# Mutating an antibody Fv against translation initiation factor IF-1

The starting design is an antibody Fv of 228 residues, modeled against a strand-rich face of translation initiation factor IF-1 from Phytoplasma. All structures and binding effects described here are computed estimates, and none has been tested by experiment.

Target sequence: MDKSNIKDARVVGVFPNATFQLELLDNKKVIFARISGKIKVNNIRILLGDRVQVDSTKRIVYRYIDKNIDKK

Starting design: VH: EVQLQQSGPELVKPGASVKISCKASGYTFTDHPMHWVKQSHGKSLEWVGYTENGEGYAGYNQKFKSKATLTLDNSSRTAYMELRSLTSEDSAVYYCVRQDVILNSVVLRYWGQGTTLTVSS VL: DIKMTQSPSSMYASLGERVTITCKASQGIENQLSWFQQKPGKSPKTLIYRASNLIDGVPSRFSGSGSGQDYSLTISSLEYEDMGIYYCLQTNYLPFTFGAGTKLELK

Folding the sequences together gives this model.
């Protein structure tokens, strides 16, 4: 995986067959992606509004935690 | 079978607010985002924004972010658009539109019948 | 915002004619383009998605083509029921943006 092809995105839709509609944060492009094997084996849930990283093959490879962390 | 039934025409005074409803039937409401589109006299269509299924997450066209509030009520399968601080520029027909996803593309496929808003003295 | 330039703004055509309407995006939109038909007093009806795919039930005389920035809608043999206003929409970038429309009238 080429690191320069990783993009930050926001989850803007959750659909059947584990398909996610993303908005890329740099240019507001709408893409559709699926989770990577790492996300799946670690049982990481991807929810509406989450910030994620997506690779050039349209796989979600990372979920940011800080977006929705509640420490209060 | 898929039907989107919008609330009826509105005649309102400048400065007021209005809440337009869109009741869905014939499908699982939480599987499909609802979009809103403004059609102004001239024939211009403008995308207002959308509500995501489930939790009421909304995304807006920046042009409408201070004008519109998009919400939904899953128990009644109804989407809402509230327009505030109305002026004559807000007079238009407003549509709700169900999003489908086909071949990894956003498709605005099923349209409500439209709600005519007239803002007049 | 992506500007969608639609041409012509209006046209007259005869029954049986081949009609072509164009839509140009201000940057590439990767075939994320839909076409709609709207008849007077009615809601828009989606005809084509992803530049060239017909929605079920749309007559085969309608076709879409194009890539990058340049897209076309073609009606191979115009029928009376095809009169109305045609719009394109790009869905590659938020906010989604429409063309200004092409009014198609019977000659």
């Amino acid at each position: 995986m080429d690191k320069s092809n990783i993009k930050d995105a926001r989850v803007v839709g959750v659909f059947p067959n584990a398909t996610f509609q993303l908005e890329l944060l740099d240019n507001k492009k709408v893409i559709f992606a699926r989770i990577s094997g790492k996300i799946k084996v670690n049982n990481i849930r991807i929810l509406l509004g989450d910030r994620v990283q997506v690779d050039s093959t349209k796989r979600i490879v990372y979920r940011y935690i800080d977006k929705n962390i509640d420490k209060k | 079978e898929v039907q989107l039934q919008q609330s009826g025409p509105e005649l309102v005074k400048p400065g007021a607010s209005v809440k337009i409803s869109c009741k869905a039937s014939g499908y699982t409401f939480t599987d499909h985002p609802m979009h809103w589109v403004k059609q102004s006299h001239g024939k211009s269509l403008e995308w207002v924004g959308y509500t995501e299924n489930g939790e009421g997450y909304a995304g807006y066209n920046q042009k409408f972010k201070s004008k519109a509030t998009l919400t939904l009520d899953n128990s009644s399968r109804t989407a809402y658009m509230e327009l505030r601080s109305l002026t004559s520029e807000d007079s238009a027909v407003y549509y709700c539109v169900r999003q489908d996803v086909i071949l990894n593309s956003v498709v605005l496929r099923y349209w409500g019948q439209g709600t005519t808003l007239t803002v007049s003295s | 915002d992506i500007k969608m330039t639609q041409s012509p703004s209006s046209m007259y055509a005869s029954l049986g004619e081949r009609v072509t309407i164009t839509c140009k995006a201000s940057q590439g939109i990767e075939n994320q383009l839909s076409w709609f038909q709207q008849k007077p007093g009615k809601s828009p009806k989606t005809l084509i998605y992803r530049a060239s795919n017909l929605i079920d039930g749309v007559p085969s005389r309608f076709s879409g083509s194009g890539s990058g920035q340049d897209y076309s809608l073609t009606i191979s043999s115009l029928e009376y029921e095809d009169m109305g206003i045609y719009y394109c929409l790009q869905t590659n970038y938020l906010p989604f943006t429409f063309g200004a429309g092409t009014k198609l009238e019977l000659k």

Binder residues are labeled HC (heavy chain) or LC (light chain), and unlabeled residues belong to the target. Numbering runs sequentially along each chain rather than following an antibody scheme.

In CDR-H1, HC Pro33 rests on Phe15. In CDR-H2, HC Tyr50 lies against Val12 and hydrogen-bonds to its backbone, while HC Glu52 touches Val12 and Leu48. CDR-H3 gathers HC Val101, HC Asn104 and HC Val106 around Phe32, with HC Val101 also reaching Phe15 and HC Gln99 hydrogen-bonding to Gln21.

LC Glu30 in CDR-L1 forms a salt bridge with Lys29. In CDR-L3, LC Asn92 and LC Leu94 make backbone-to-backbone hydrogen bonds with Val30 and Lys28, respectively. The side chain of LC Tyr93 lies along Lys29, and that of LC Leu94 meets Glu23 and Val30.

Each step mutates the template, the best design so far, and is compared with it.

## Step 1: HC Asn53Glu/HC Val106Leu

HC Asn53 in CDR-H2 has no stable target contact, while HC Val106 sits against Phe32. The predicted result for binding is a large loss relative to the template. The variant cannot be placed reliably on the target. A longer leucine might crowd Phe32, but the added charge could equally be responsible.

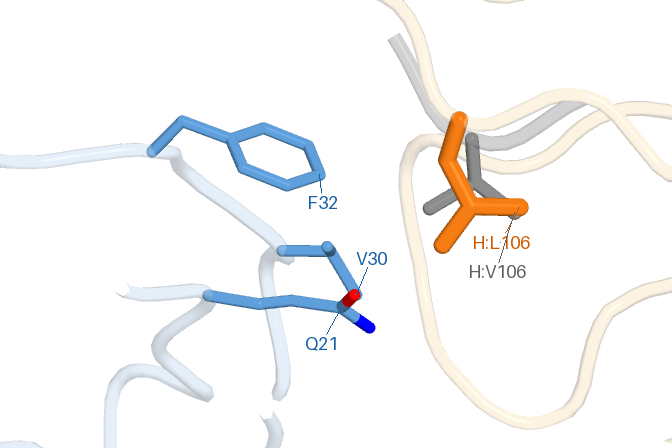
HC Val106Leu is overlaid on the template's pose near Gln21, Val30 and Phe32, with the old side chain gray, the new one orange and target residues blue. Here and below, any dashes link polar atoms that lie close in one sampled model; the discussion ignores those that don't recur across predictions.

## Step 2: HC Asp31Tyr/LC Tyr93Ser

HC Asp31 in CDR-H1 grazes Phe15, and LC Tyr93 covers Lys29. The computed effect of replacing both is unfavorable for binding. No dependable pose emerges. Serine lacks the broad ring that can lie along a lysine's aliphatic stem, a possible cost that cannot be separated from the heavy-chain change.

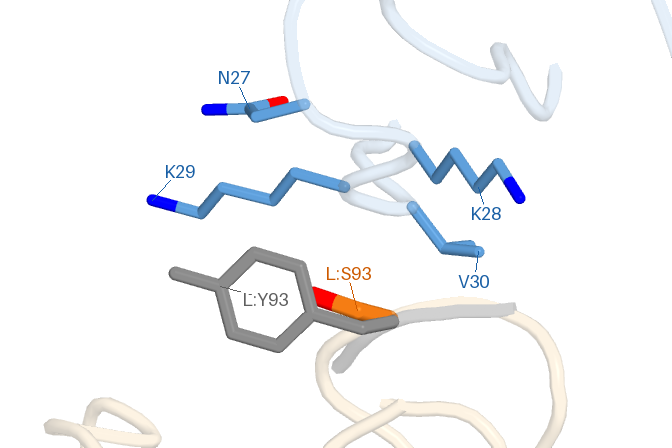
LC Tyr93Ser is shown beside Asn27, Lys28, Lys29 and Val30.

## Step 3: HC Val106Ile/LC Glu30Leu

HC Val106 contacts Phe32, and LC Glu30 pairs with the charge of Lys29. Carrying these mutations, the binder is expected to attach much less firmly. Its position becomes uncertain. Leucine cannot form the salt bridge and isoleucine adds bulk near Phe32, so either may contribute.

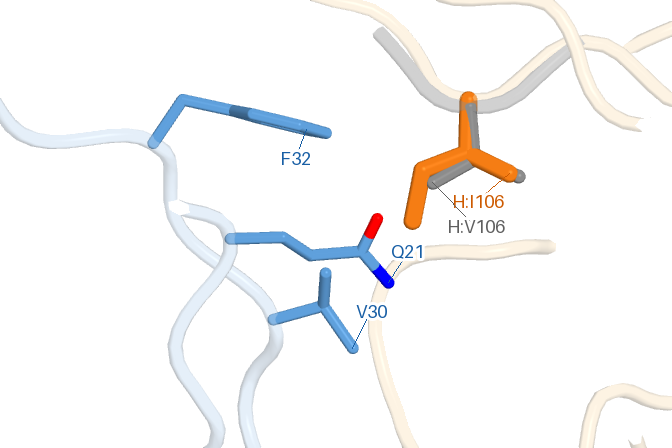
HC Val106Ile is superposed on the template's pose, with Gln21, Val30 and Phe32.

## Step 4: HC Ser105Asp/LC Tyr93Ser

HC Ser105 in CDR-H3 only brushes Phe32, whereas LC Tyr93 rests on Lys29. With both replaced, the complex is predicted to form far less readily. The model settles on no clear arrangement. Both variants carrying LC Tyr93Ser have fared poorly, which casts suspicion on it without isolating its effect.

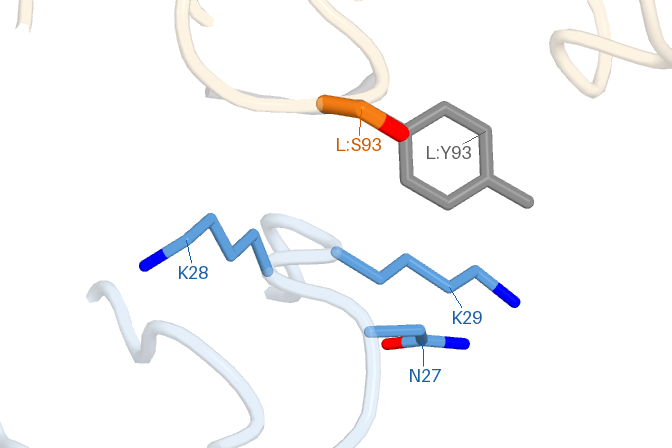
LC Tyr93Ser is laid onto the template's pose next to Asn27, Lys28 and Lys29.

## Step 5: HC Pro33Tyr

HC Pro33 sets its compact ring against Phe15. For the tyrosine variant, the modeled interface binds much worse. With no trustworthy pose, the cause must be inferred: tyrosine may be too large for the space, and it also removes proline's restraint on the CDR-H1 backbone.

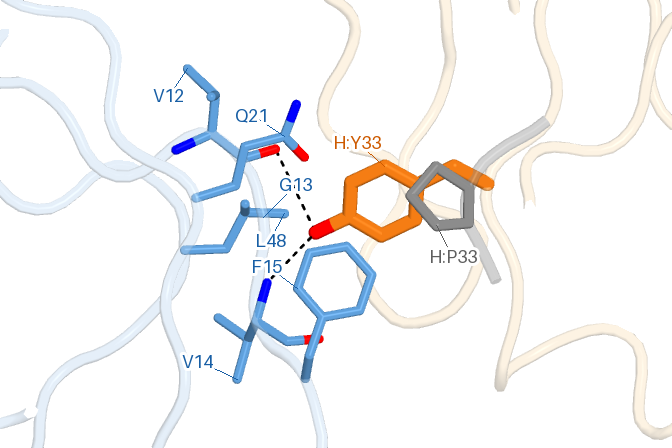
HC Pro33Tyr appears among Val12, Val14, Phe15, Gln21 and Leu48.

## Step 6: HC Glu52Val/HC Glu55Ala

Both glutamates belong to CDR-H2. HC Glu52 lies against Val12 and Leu48, while HC Glu55 has no lasting contact. When the two mutations are applied, the association with the target is predicted to strengthen.

The pose shifts, HC Val52 keeps both hydrophobic partners, and HC Ala55 now reaches Leu48. Charged groups are costly to shield from water beside nonpolar side chains, so removing them probably suits this patch, although the share of each mutation is unknown. This variant becomes the template.

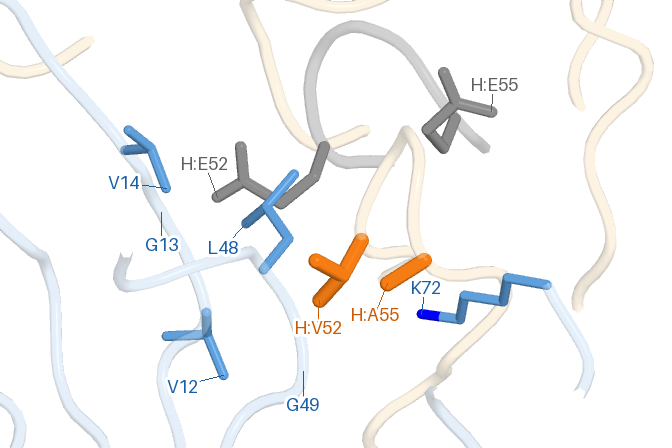
HC Glu52Val/HC Glu55Ala is shown with Val12, Gly13, Val14 and Leu48.

## Step 7: HC Ser105Gly

HC Ser105 still makes only glancing contact with Phe32. Binding of the glycine variant shows a large computed loss against the new template. No reliable docking geometry is found. So light a contact does not explain the result; glycine may instead loosen the loop that presents the neighboring residues to Phe32.

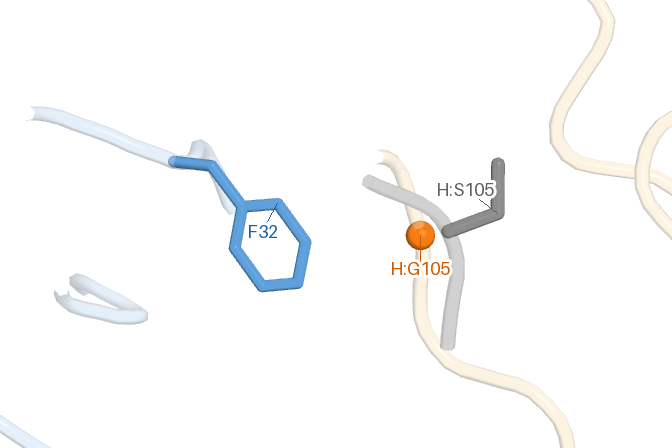
HC Ser105Gly is shown next to Phe32.

## Step 8: HC Tyr50His

In the shifted pose, HC Tyr50 just skims Val12 and Glu23. The predicted effect of histidine here is unfavorable for binding. Yet HC His50 sits more closely against Val12, so the contacts do not account for the loss. The larger tyrosine may help support the surrounding loops.

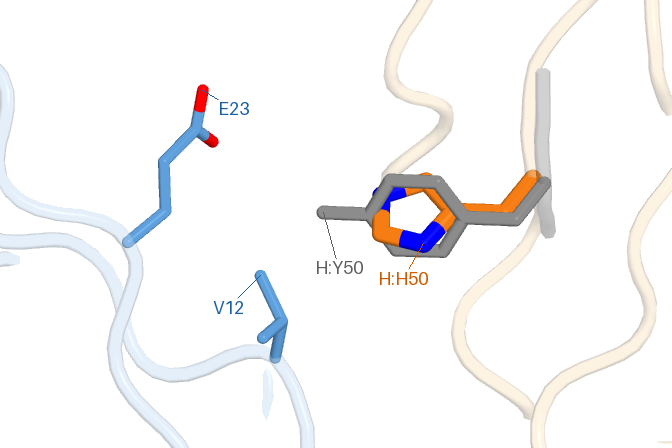
HC Tyr50His is shown with Val12 and Glu23.

## Step 9: HC Ser105Trp/LC Tyr93Asp

These mutations replace the serine at the edge of Phe32 and the tyrosine lying on Lys29. Carrying them, the binder is expected to hold the target far less firmly. Its placement is unresolved, leaving no evidence that tryptophan stacks on Phe32 or that aspartate pairs with Lys29, however complementary they seem.

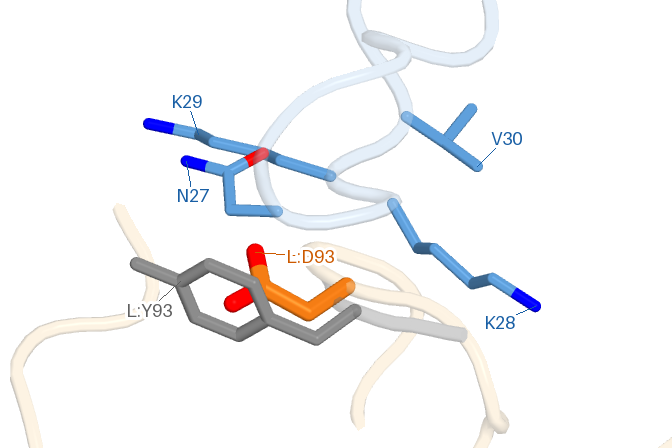
LC Tyr93Asp is shown near Asn27, Lys28, Lys29 and Val30.

## Step 10: HC Pro33Lys

In the current template, HC Pro33 lightly touches Val12. If it becomes lysine, the modeled complex forms much less readily. Again there is no credible pose. Two chemically different replacements have each been very costly alone, suggesting that proline's small size or rigidity matters here.

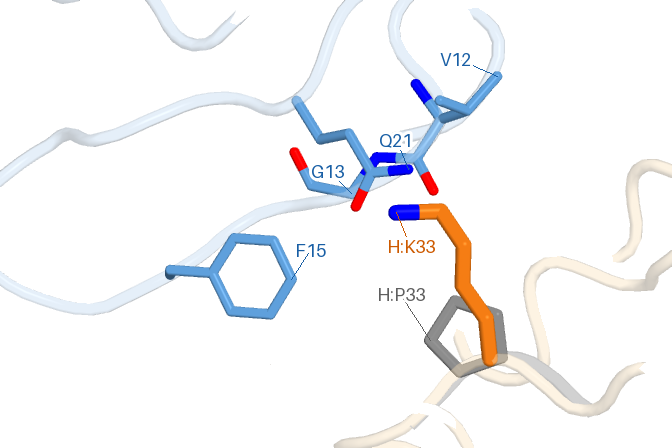
HC Pro33Lys is overlaid on the template's pose near Val12, Gly13, Phe15 and Gln21.

## Step 11: HC Val106Ile

HC Val106 lies against Phe32, and this time it is mutated alone. The interface is predicted to bind worse. HC Ile106 keeps Phe32 and also reaches Gln21, so extra contact brings no benefit. The site may already be filled by valine, consistent with the earlier paired variants carrying leucine or isoleucine.

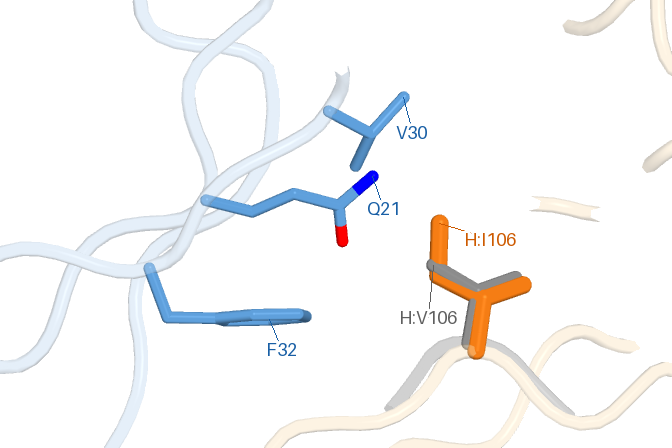
HC Val106Ile is shown with Gln21, Val30 and Phe32.

## Step 12: HC Val101Trp/LC Phe96Thr

HC Val101 spans Phe15 and Phe32, while LC Phe96 in CDR-L3 rests on Val30 in this template. With both mutations, the predicted association weakens sharply. The binder has no well-defined position. Tryptophan may overfill the space by the two rings, threonine may leave Val30 poorly covered, or both.

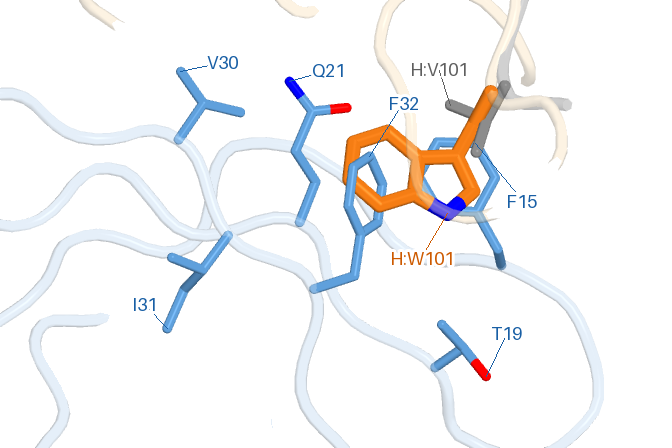
HC Val101Trp is superposed on the template's pose among Phe15, Gln21, Val30 and Phe32.

## Step 13: LC Tyr93Glu/LC Leu94Phe

LC Tyr93 contacts Lys29; LC Leu94 contacts Glu23 and Val30 and bonds to the Lys28 backbone. The computed result for binding is a loss relative to the template. All these contacts survive, so they offer little explanation. LC Glu93 gains no salt bridge with Lys29, and LC Phe94 offers no partner for the charge of Glu23.

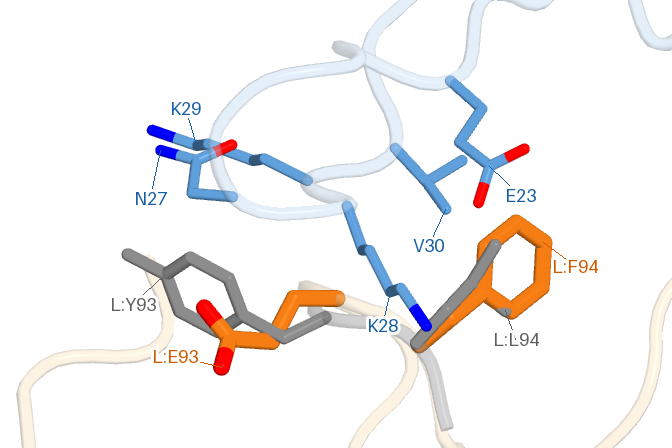
LC Tyr93Glu/LC Leu94Phe is shown beside Glu23, Lys28, Lys29 and Val30.

## Step 14: HC Gln99Tyr/LC Leu94His

HC Gln99 hydrogen-bonds to Gln21, and LC Leu94 sits against Glu23 and Val30. The modeled effect of this pair is unfavorable for binding.

HC Tyr99 retains a hydrogen bond to Gln21 and lies against both it and Phe15. LC His94 keeps the leucine's contacts and adds a hydrogen bond to Glu23. Elsewhere, however, HC Val52 loses Val12 and LC Phe96 loses Val30. The bulkier rings may win local contacts at the expense of the overall fit.

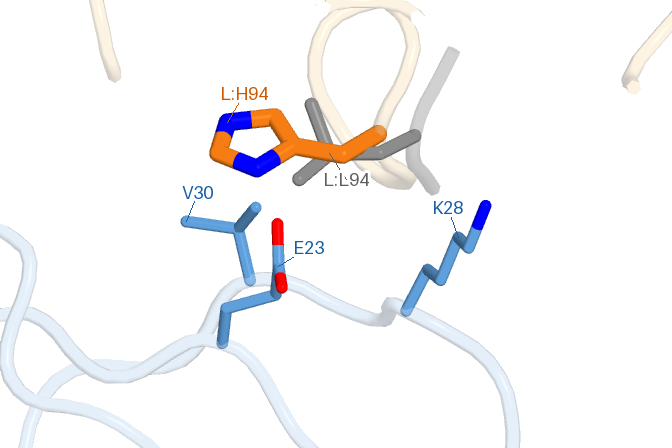
LC Leu94His is shown with Glu23, Lys28 and Val30.

## Step 15: HC Asn104Asp

HC Asn104 in CDR-H3 rests on Phe32. Carrying aspartate instead, the binder is predicted to attach more firmly.

HC Asp104 keeps the Phe32 contact and forms a salt bridge with Arg34. Aspartate has nearly the shape of asparagine, so it probably adds charge complementarity without disturbing the packing. Because the mutation is made alone, the gain can be assigned to it. It joins HC Glu52Val/HC Glu55Ala in the template.

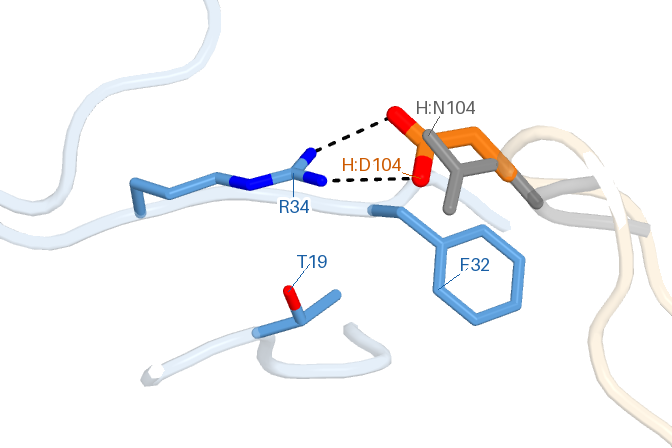
HC Asn104Asp is shown near Thr19, Phe32 and Arg34.

## Step 16: LC Tyr93Trp/LC Leu94Thr

LC Tyr93 lies along Lys29, and LC Leu94 touches Glu23 and Val30. If both are mutated, the complex is expected to form less readily.

LC Trp93 spreads across Asn27, Lys28 and Lys29. LC Thr94 keeps the backbone bond to Lys28 and hydrogen-bonds to Glu23, but no longer packs against Glu23 or Val30. The new contacts may not repay what the shorter side chain gives up.

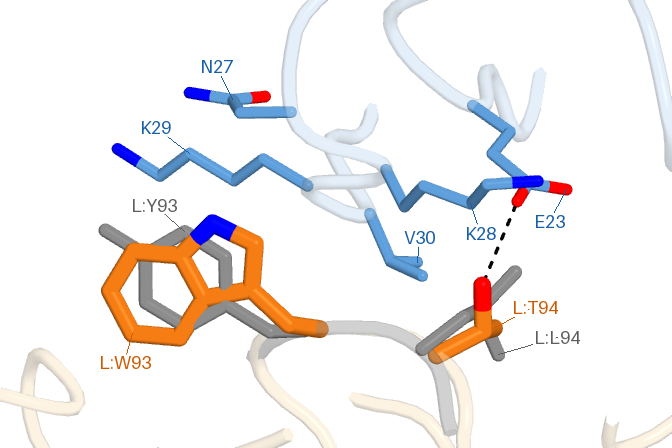
LC Tyr93Trp/LC Leu94Thr is shown with Glu23, Asn27, Lys28, Lys29 and Val30.

## Step 17: HC Tyr57Ser/HC Ser105Tyr

HC Tyr57 in CDR-H2 grazes Arg10, much as HC Ser105 does Phe32. For this variant, the modeled interface binds worse.

HC Ser57 falls out of stable contact, and HC Tyr105 hardly engages Phe32 despite its size. HC Asn53 gains a hydrogen bond to the Val14 backbone, evidently without compensating. Such marginal contacts leave the cause uncertain.

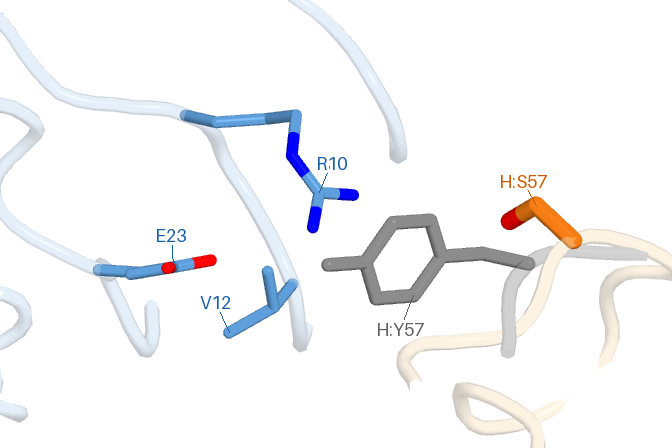
HC Tyr57Ser is shown with Arg10, Val12 and Glu23.

## Step 18: HC Val52Asn/LC Leu94Lys

HC Val52 lies against Val12 and Leu48. LC Leu94 meets Glu23 and Val30 and bonds to the Lys28 backbone. When both mutations are applied, the predicted association strengthens.

HC Asn52 keeps Leu48 but gives up Val12. LC Lys94 gives up Val30, retains the backbone bond, and both lies against Glu23 and forms a salt bridge with it. Elsewhere, HC Asn53 hydrogen-bonds to the Val14 backbone and LC Tyr93 extends to Asn27.

The salt bridge is an attractive explanation, since lysine supplies both a long aliphatic stem and a full positive charge, which the other residues tried here do not combine. Neither mutation is tested alone, however, so the credit belongs to the pair. Both are carried forward.

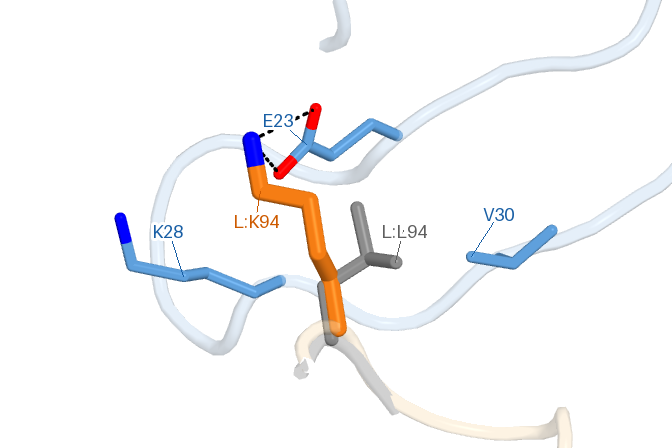
LC Leu94Lys is shown with Glu23, Lys28 and Val30.

## The resulting design

The best design overall is the step 18 variant, which differs from the start by HC Glu52Asn/HC Glu55Ala/HC Asn104Asp/LC Leu94Lys. Its predicted binding is far better than that of the starting design, and its interface is modeled with confidence.

Final sequence: VH: EVQLQQSGPELVKPGASVKISCKASGYTFTDHPMHWVKQSHGKSLEWVGYTNNGAGYAGYNQKFKSKATLTLDNSSRTAYMELRSLTSEDSAVYYCVRQDVILDSVVLRYWGQGTTLTVSS VL: DIKMTQSPSSMYASLGERVTITCKASQGIENQLSWFQQKPGKSPKTLIYRASNLIDGVPSRFSGSGSGQDYSLTISSLEYEDMGIYYCLQTNYKPFTFGAGTKLELK

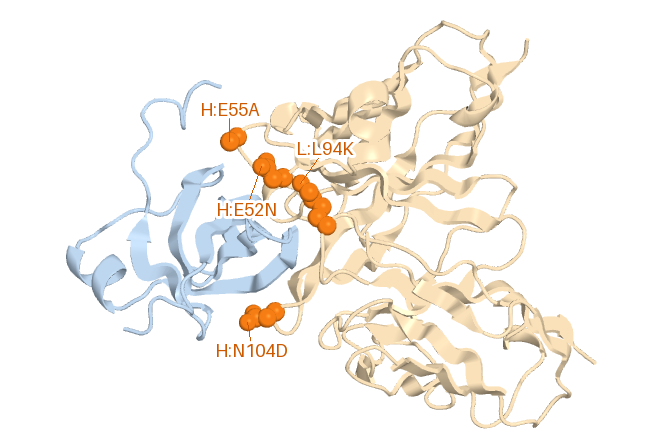
The whole final complex shows the target in pale blue and the binder in pale orange, with side chains that differ from the start as orange spheres.

## What the target asks of a binder

Around Phe15 and Phe32, the predictions favor compact side chains: HC Pro33, HC Val101 and HC Val106, with HC Gln99 hydrogen-bonding to Gln21. Near Leu48 they favor small, uncharged residues, here HC Asn52 and HC Ala55. HC Asn53 engages the Val14 backbone, and HC Tyr57 covers Arg10 and Val12 in the final model.

The favored design meets the target's charges with opposite ones: HC Asp104 for Arg34, LC Glu30 for Lys29 and LC Lys94 for Glu23. Only the first is supported by a single mutation. It also preserves the CDR-L3 backbone bonds to Lys28 and Val30, with aromatic cover from LC Tyr93 over Asn27 and Lys29 and from LC Phe96 over Val30.

The predictions argue against replacing HC Pro33 with a large residue, enlarging HC Val106, or exchanging HC Tyr50 for histidine. They also favor keeping HC Ser105 and LC Tyr93, although the tyrosine is only ever changed alongside another residue. Added bulk and extra contacts do not by themselves improve predicted binding; the models prefer keeping the close fit around the phenylalanines while matching nearby charges.